The site on this putative nucleic acid-binding protein from Verrucomicrobiota posed a problem of mixed chemistry. Its helices and loops set aliphatic side chains among many serines and alanines and a scattering of charges, so a binder had to cover nonpolar surface while accommodating polar groups that would otherwise face water.

Target sequence: MVFFDTNILLYAGSNDPKDQEKKVVASDLISALDFSISSQVLQEFISNALGKKSLGLGESNITALIASLSEKQVVPVTLDLIRRAIILRRRFQLSHWDSTILAAAQELGCQTLYSEDFNHGQDYDGVQVVNPFR

Starting minibinder, 92 residues: MLSAFFRPIEREPRRERIRIYSKMLDAALEYADEEEGLELLMELLAALAKVDPELASRYASRVYRRLEGSPRLGSFRRFYRRIRRRARRRRR

Co-folded model of the target and the binder:
Amino acid sequence: MVFFDTNILLYAGSNDPKDQEKKVVASDLISALDFSISSQVLQEFISNALGKKSLGLGESNITALIASLSEKQVVPVTLDLIRRAIILRRRFQLSHWDSTILAAAQELGCQTLYSEDFNHGQDYDGVQVVNPFR
Amino acid sequence: MLSAFFRPIEREPRRERIRIYSKMLDAALEYADEEEGLELLMELLAALAKVDPELASRYASRVYRRLEGSPRLGSFRRFYRRIRRRARRRRR
Repeated sequence: MVFFDTNILLYAGSNDPKDQEKKVVASDLISALDFSISSQVLQEFISNALGKKSLGLGESNITALIASLSEKQVVPVTLDLIRRAIILRRRFQLSHWDSTILAAAQELGCQTLYSEDFNHGQDYDGVQVVNPFR
Repeated sequence: MLSAFFRPIEREPRRERIRIYSKMLDAALEYADEEEGLELLMELLAALAKVDPELASRYASRVYRRLEGSPRLGSFRRFYRRIRRRARRRRR
């Protein structure tokens, strides 16, 4: 089981020509791997997709995508998860939002977190970050 | 756009594929009279038709009804007939 950060979904869904190389990489990951996300990842995806016209994603695509993702493991952001994120933030010197992503990956027992934004190859207490765009 | 997200669905058991595609179709139906929405509905209908052509035909009829009076009906009509024909072959 792997965990995807928001940028994996955004690149896979992007219709921006500048994203084409990263889109191929992200699309291959989504097609090949059994992955999980969190409700935070969904909210960030929606906010970026509606806010960035360059991505070329309309409301119909977003609503259908959310319907398809309801069948995946989606970790809710609970108070317990937020409390763990505060600890991780202090321990690993991460932003709060990155810490909630890491906490969600840990809650599901994921061994790999795919993300552009974390330090590639770093291990966070059994969750190894892989930047697939390197 | 959505082909990367749809490919993993094709590995699911038949019952799960039907359920997931139906949820996506239900979510997208209100966008039938929009360019992006109709393109998406056609992709989903084609995918569902491979596994449950009768259900795909029923969804296609719902799209057709939402397009009555719309200039987009012309672009959907050939596709609609193809979906209906596929469902008829399976009934035999």

All structures were computer models, and effects on binding were predicted from them rather than measured. Each trial made substitutions in the incumbent, the best binder design up to that point.

## Trial 1: R19P

R19, in binder helix 2, only grazed target E71. The R19P variant was expected to bind about as well as the incumbent and was not kept. Proline made no steady contact, while binder R11 gained a salt bridge to target D34. There was probably little to lose at position 19 in this design.

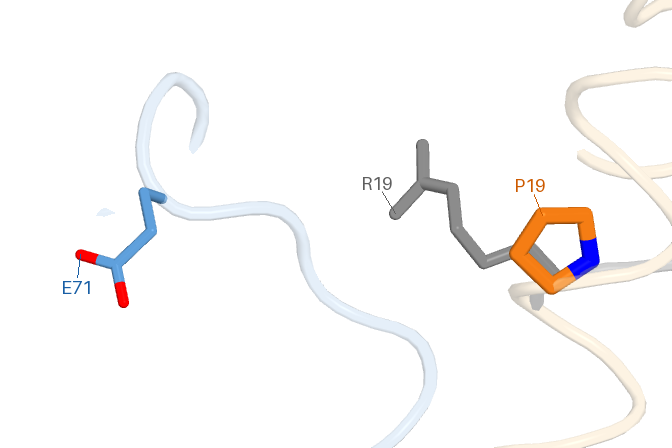
R19P beside target E71, with the old side chain gray, the new one orange and target residues blue. Dashes in these pictures mark polar contacts in a single prediction; some don't hold up in repeat predictions, and the text doesn't count them.

## Trial 2: E36N

E36, in binder helix 3, lay against target G58 and N61 and hydrogen-bonded to the latter. No real effect on affinity was predicted for E36N, so the incumbent stayed. The shorter asparagine merely brushed target S60, suggesting that the glutamate's contacts were dispensable.

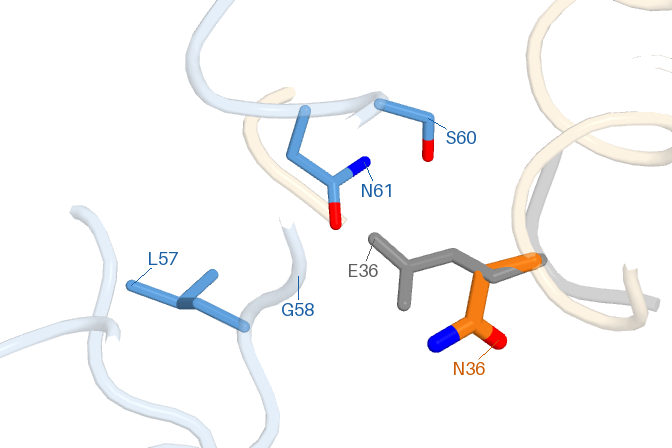
E36N with target L57, G58, S60 and N61.

## Trial 3: M1K, I20Q, Y31K

The binder's N-terminal M1 touched target G13, L57 and N61, and I20 in helix 2 touched target S68. Its loop residue Y31 covered target E59, S60 and T63, hydrogen-bonding to E59. When all three were replaced, predicted binding became far worse. The variant could not be placed reliably on the target. Trading packing side chains for flexible polar ones may have been responsible, but no single substitution could be blamed.

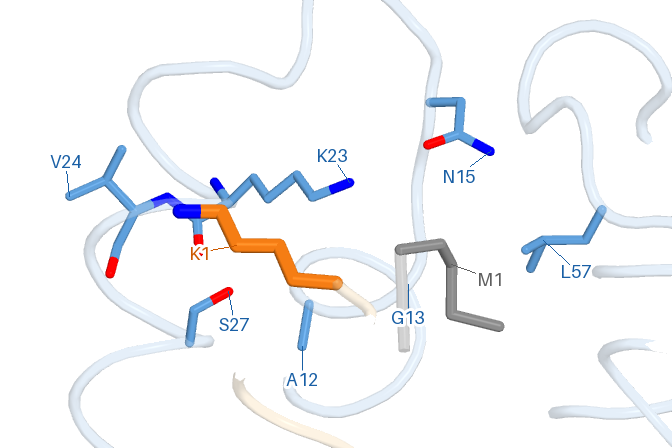
M1K, laid onto the earlier design's pose, near target A12, G13, N15 and L57.

## Trial 4: I9L, R11L, E16D

In binder helix 1, I9 grazed target S68 and R11 hydrogen-bonded to the backbone of target S31; E16 in helix 2 had no steady partner. The combination was computed to be unfavorable for binding. L9 and D16 held no lasting contacts, and L11 only skimmed S31. Leucine's side chain cannot donate a hydrogen bond, a plausible cause that this trial did not isolate.

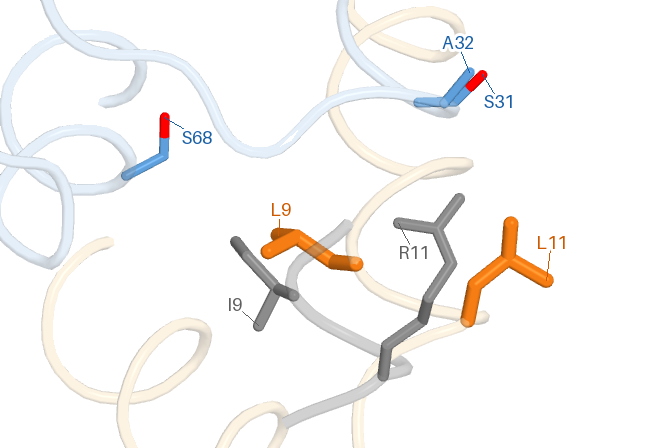
R11L and I9L with target S31, A32 and S68.

## Trial 5: L40I

L40, in binder helix 3, rested on target S60. Against the incumbent, L40I was predicted to give a poorer binder. Isoleucine reached target N61 and A64 as well as S60, but binder I20 lost target S68. Branching nearer the backbone may have shifted the fit, although the contacts alone did not explain the decline.

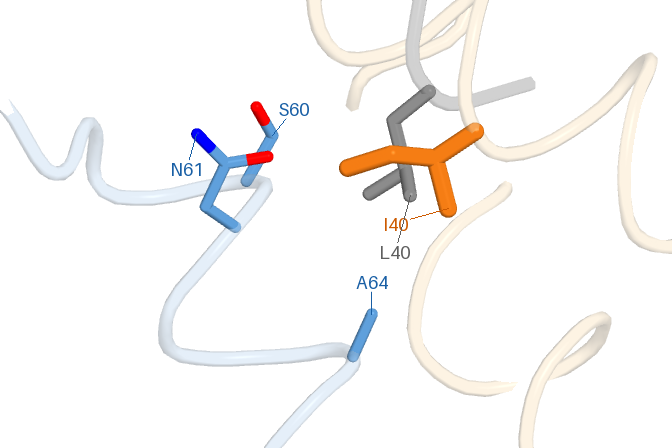
L40I with target S60, N61 and A64.

## Trial 6: G37L

G37, in binder helix 3, sat just within reach of target S60. The G37L variant was expected to bind far less tightly than the incumbent. No convincing bound arrangement emerged. Glycine has no side chain, and leucine probably needed room that this close approach did not offer.

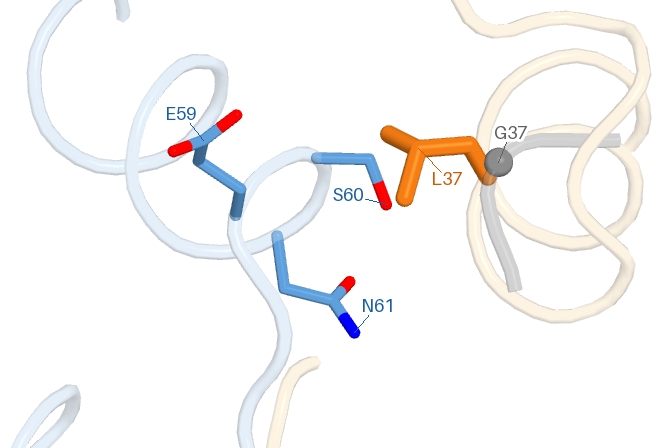
G37L, laid onto the earlier design's pose, with target E59, S60 and N61.

## Trial 7: G37H

The same glycine beside target S60 next became histidine. The predicted effect on affinity was strongly detrimental. Again the binder found no reliable placement. Similar results from a polar ring and an aliphatic chain pointed to bulk as the likely problem.

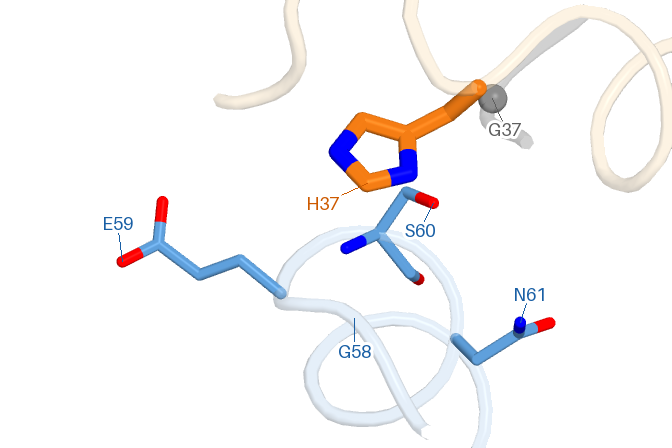
G37H, laid onto the earlier design's pose, with target G58, E59, S60 and N61.

## Trial 8: E16R

Binder E16 had no steady hold on the target. When it came to E16R, modelled binding improved, and the variant became the incumbent. Arginine lay against target E71 and formed a salt bridge with it, while binder K23 gained contact with target S70. Reversing the charge probably turned an unhelpful neighbor of E71 into a partner.

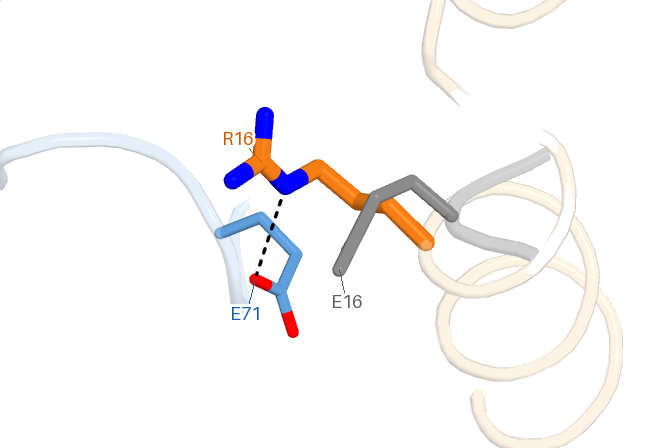
E16R beside target E71.

## Trial 9: R16F

Phenylalanine then replaced binder R16, the new partner of target E71. This substitution was predicted to be unfavorable for binding, so arginine stayed. The ring still touched E71 but could form no salt bridge, suggesting that charge mattered more here than covering surface.

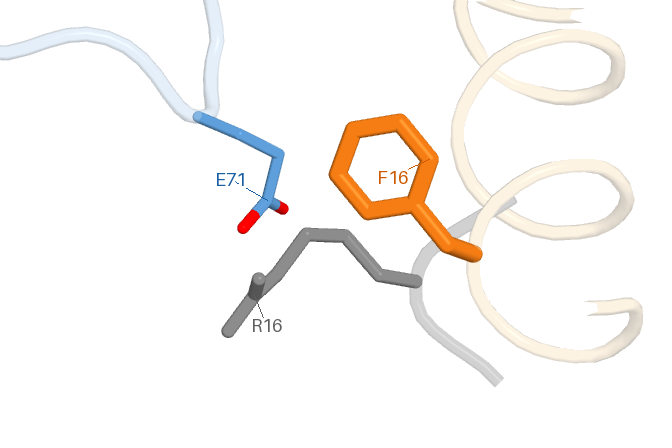
R16F beside target E71.

## Trial 10: P8G

P8, in binder helix 1, pressed against target S31. Relative to the incumbent, P8G was predicted to make a better binder, and it was carried forward. Glycine only grazed target I30 and S31, but binder A4 gained contact with I30 and binder R7 with S31, while binder F5 lost target A12. Removing the rigid ring may have let the helix settle differently.

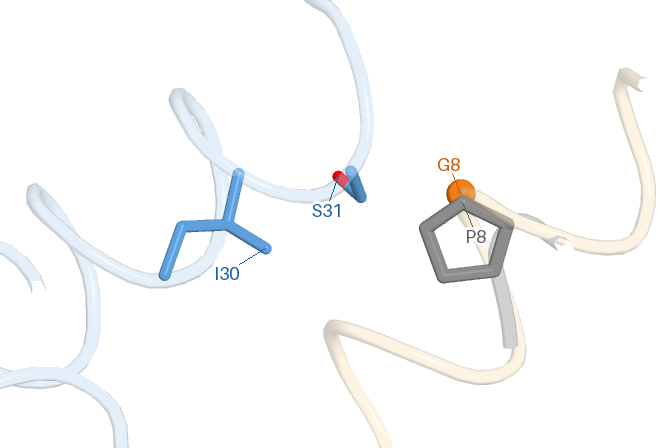
P8G with target I30 and S31.

## Trial 11: R7K

R7, in binder helix 1, now leaned on target S31. The R7K variant was expected to bind about as well as the incumbent, which remained in place. Lysine kept that contact, as might be expected of another long, positive side chain, though binder L2 lost target N61.

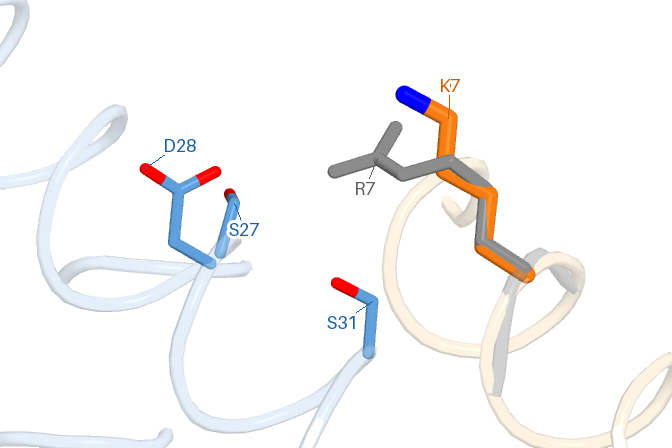
R7K with target S27, D28 and S31.

## Trial 12: I20T

Binder I20 by now touched target S68 and E71. Essentially no effect on affinity was expected from I20T, and it was not adopted. Threonine, β-branched like isoleucine, kept both contacts. Binder R16 lost its salt bridge to E71 while binder E12 gained one to target K72, possibly an even trade.

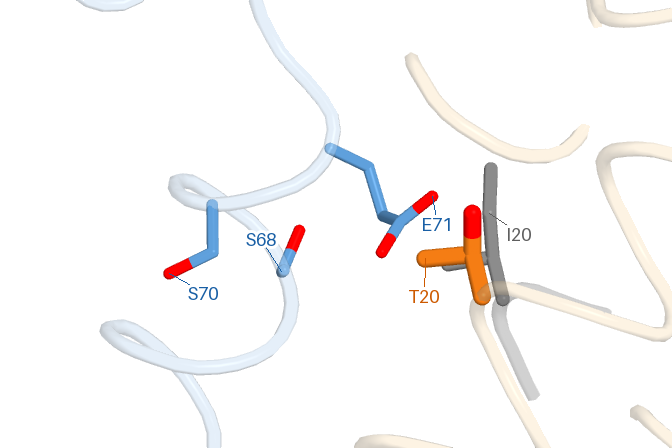
I20T with target S68, S70 and E71.

## Trial 13: R7I

Binder R7, still against target S31, became isoleucine. With R7I, predicted binding stayed about where it was, and the incumbent was retained. Isoleucine also touched S31. Together with the lysine result, this suggested that the position did not need a charge.

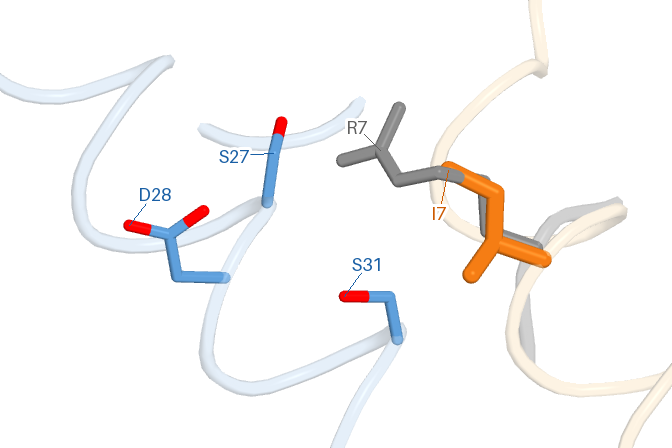
R7I with target S27, D28 and S31.

## Trial 14: M1Y, K23R, L40K

Binder M1 contacted target A12, G13, L57 and L65; binder K23 in helix 2 touched target S70; and binder L40 skimmed target S60, N61 and A64. The set was computed to be highly unfavorable for binding. Y1 had no steady contact, although R23 added a salt bridge to target E71 and K40 hydrogen-bonded to N61. Lost N-terminal packing or partial burial of lysine's charge could have outweighed those gains, but their effects were not separable.

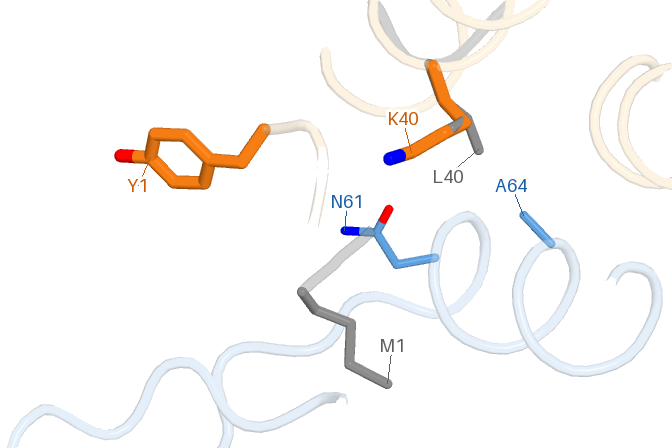
M1Y and L40K with target N61 and A64, the old binder laid onto the new pose.

## Trial 15: L2Y, G8Y, I9S

L2, in the binder's opening loop, rested on target N61 and L65. Binder G8 grazed target I30 and S31, and binder I9 grazed target S68. Against the incumbent, the substitutions were predicted to leave a much poorer binder. Y2 and S9 lacked steady contacts, whereas Y8 met target I30 and K72 and hydrogen-bonded to the S68 backbone. Losing the leucine or crowding position 8 may have cost more than these contacts returned.

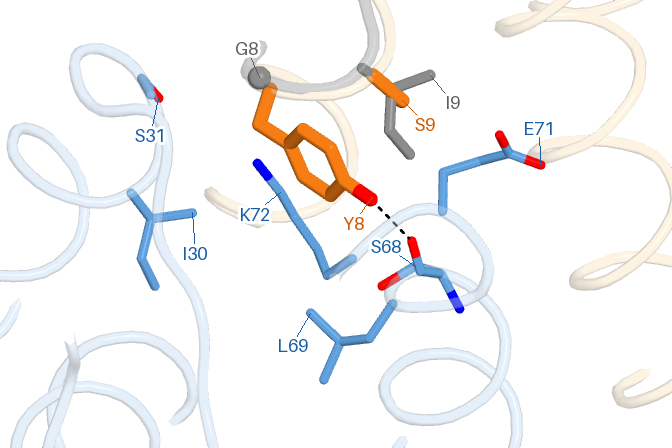
G8Y and I9S with target I30, S31, S68 and K72.

## Trial 16: M1G, E30P, V51A

Binder M1 still lay against target A12, G13, L57 and L65, while the binder's loop residue E30 and helix 3 residue V51 had no steady target contacts. The variant was expected to bind more tightly and became the incumbent. G1 made a backbone hydrogen bond to target N15, and binder F5 regained target A12; P30 and A51 stayed out of contact. A smaller terminus may have fitted better, or proline may have stiffened the loop, but credit belonged only to the set.

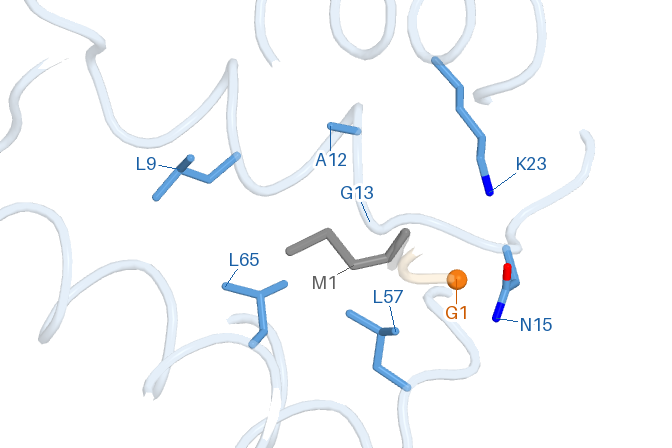
M1G with target A12, G13, N15, L57 and L65.

## Trial 17: G8F, R19I, Y31Q

Binder G8 lightly touched target I30 and S31, and binder R19 now formed a salt bridge with target E71. Binder Y31 lay on target E59 and S60, hydrogen-bonding to E59. The predicted effect on affinity was severely detrimental. F8 reached target I30, S68 and K72, but binder A4 lost target S27 and I30. I19 touched E71 without a salt bridge, and Q31 kept only S60. Displacement of helix 1 and lost polar bonds were both plausible causes.

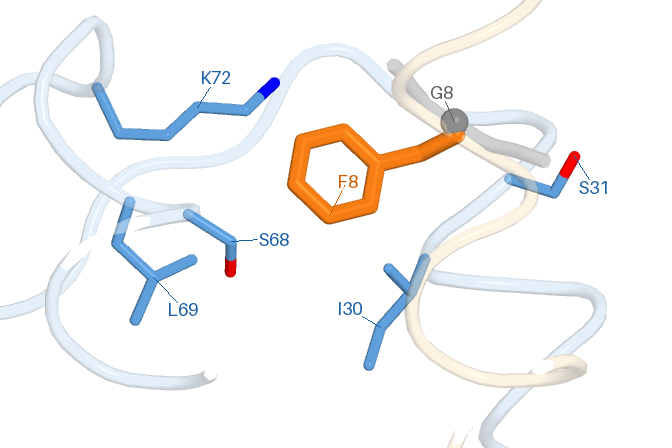
G8F with target I30, S31, S68, L69 and K72.

## Trial 18: I20M

Binder I20 spanned target S68 and E71. When it came to I20M, modelled binding worsened, and isoleucine stayed. Methionine kept E71 but lost S68. Since threonine had been tolerated, a compact, β-branched shape seemed more important than hydrophobicity alone.

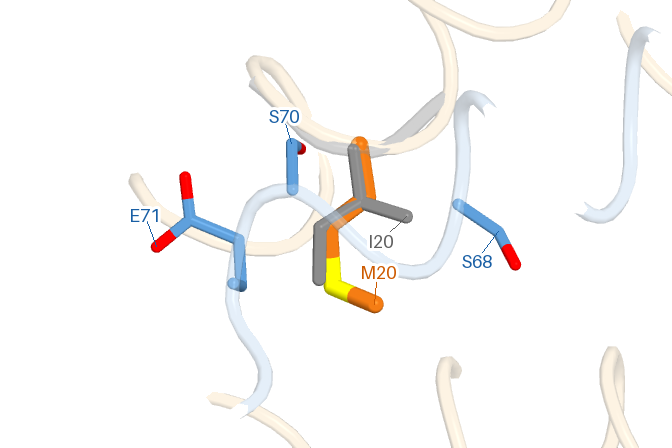
I20M with target S68, S70 and E71.

## Trial 19: I20P

The same isoleucine, against target S68 and E71, became proline. The substitution was predicted to be very unfavorable for binding and was discarded. No dependable complex was obtained. Proline lacks a backbone amide hydrogen and may have distorted helix 2 at a contact point, even though it had been tolerated at position 19.

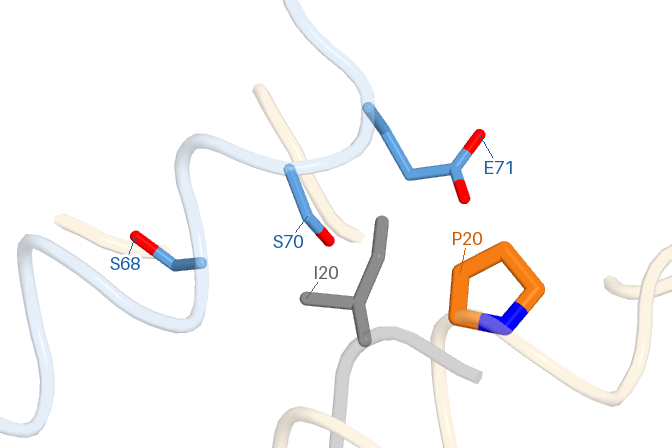
I20P, laid onto the earlier design's pose, with target S68, S70 and E71.

## The resulting design

The best design carried M1G, P8G, E16R, E30P and V51A, and was predicted to bind far better than the start, with a confidently modelled interface.

Final sequence: GLSAFFRGIEREPRRRRIRIYSKMLDAALPYADEEEGLELLMELLAALAKADPELASRYASRVYRRLEGSPRLGSFRRFYRRIRRRARRRRR

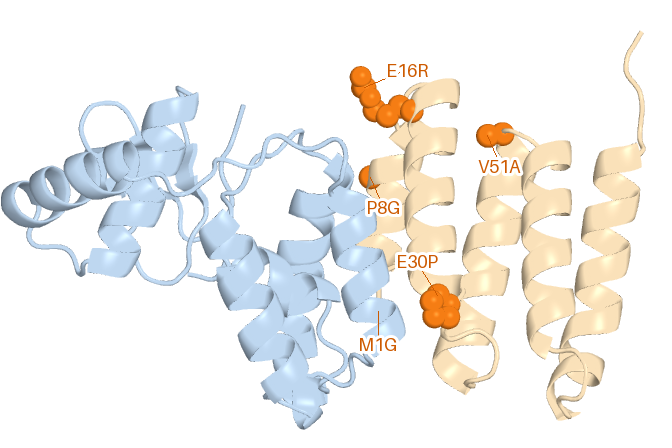
The whole final complex, with the target pale blue, the binder pale orange and side chains that differ from the start as orange spheres.

The modelled interface had a nonpolar center: binder F5 against target L9, A12, I30 and L65, with binder L2 on target N61 and L65, binder A4 on target S27 and I30, and binder M24 on target A64, A67 and S68. Around it, binder R11 hydrogen-bonded to the backbone of target S31 and A32, and binder Y31 to target E59. None of these was changed alone, so their individual importance remained an inference.

On the binder, the predictions favored a positive side chain at 16 facing target E71, a β-branched one at 20, leucine over isoleucine at 40, and glycine at 8 and 37. Glycine at 1 was favored as part of a set, while positions 7 and 36 tolerated the replacements tried. The predictions argued against bulk at 37, phenylalanine at 16, and methionine or proline at 20. Less certainly, since the evidence came from combined substitutions, they also disfavored aromatic rings at 8 and the removal of L2, R11 or Y31.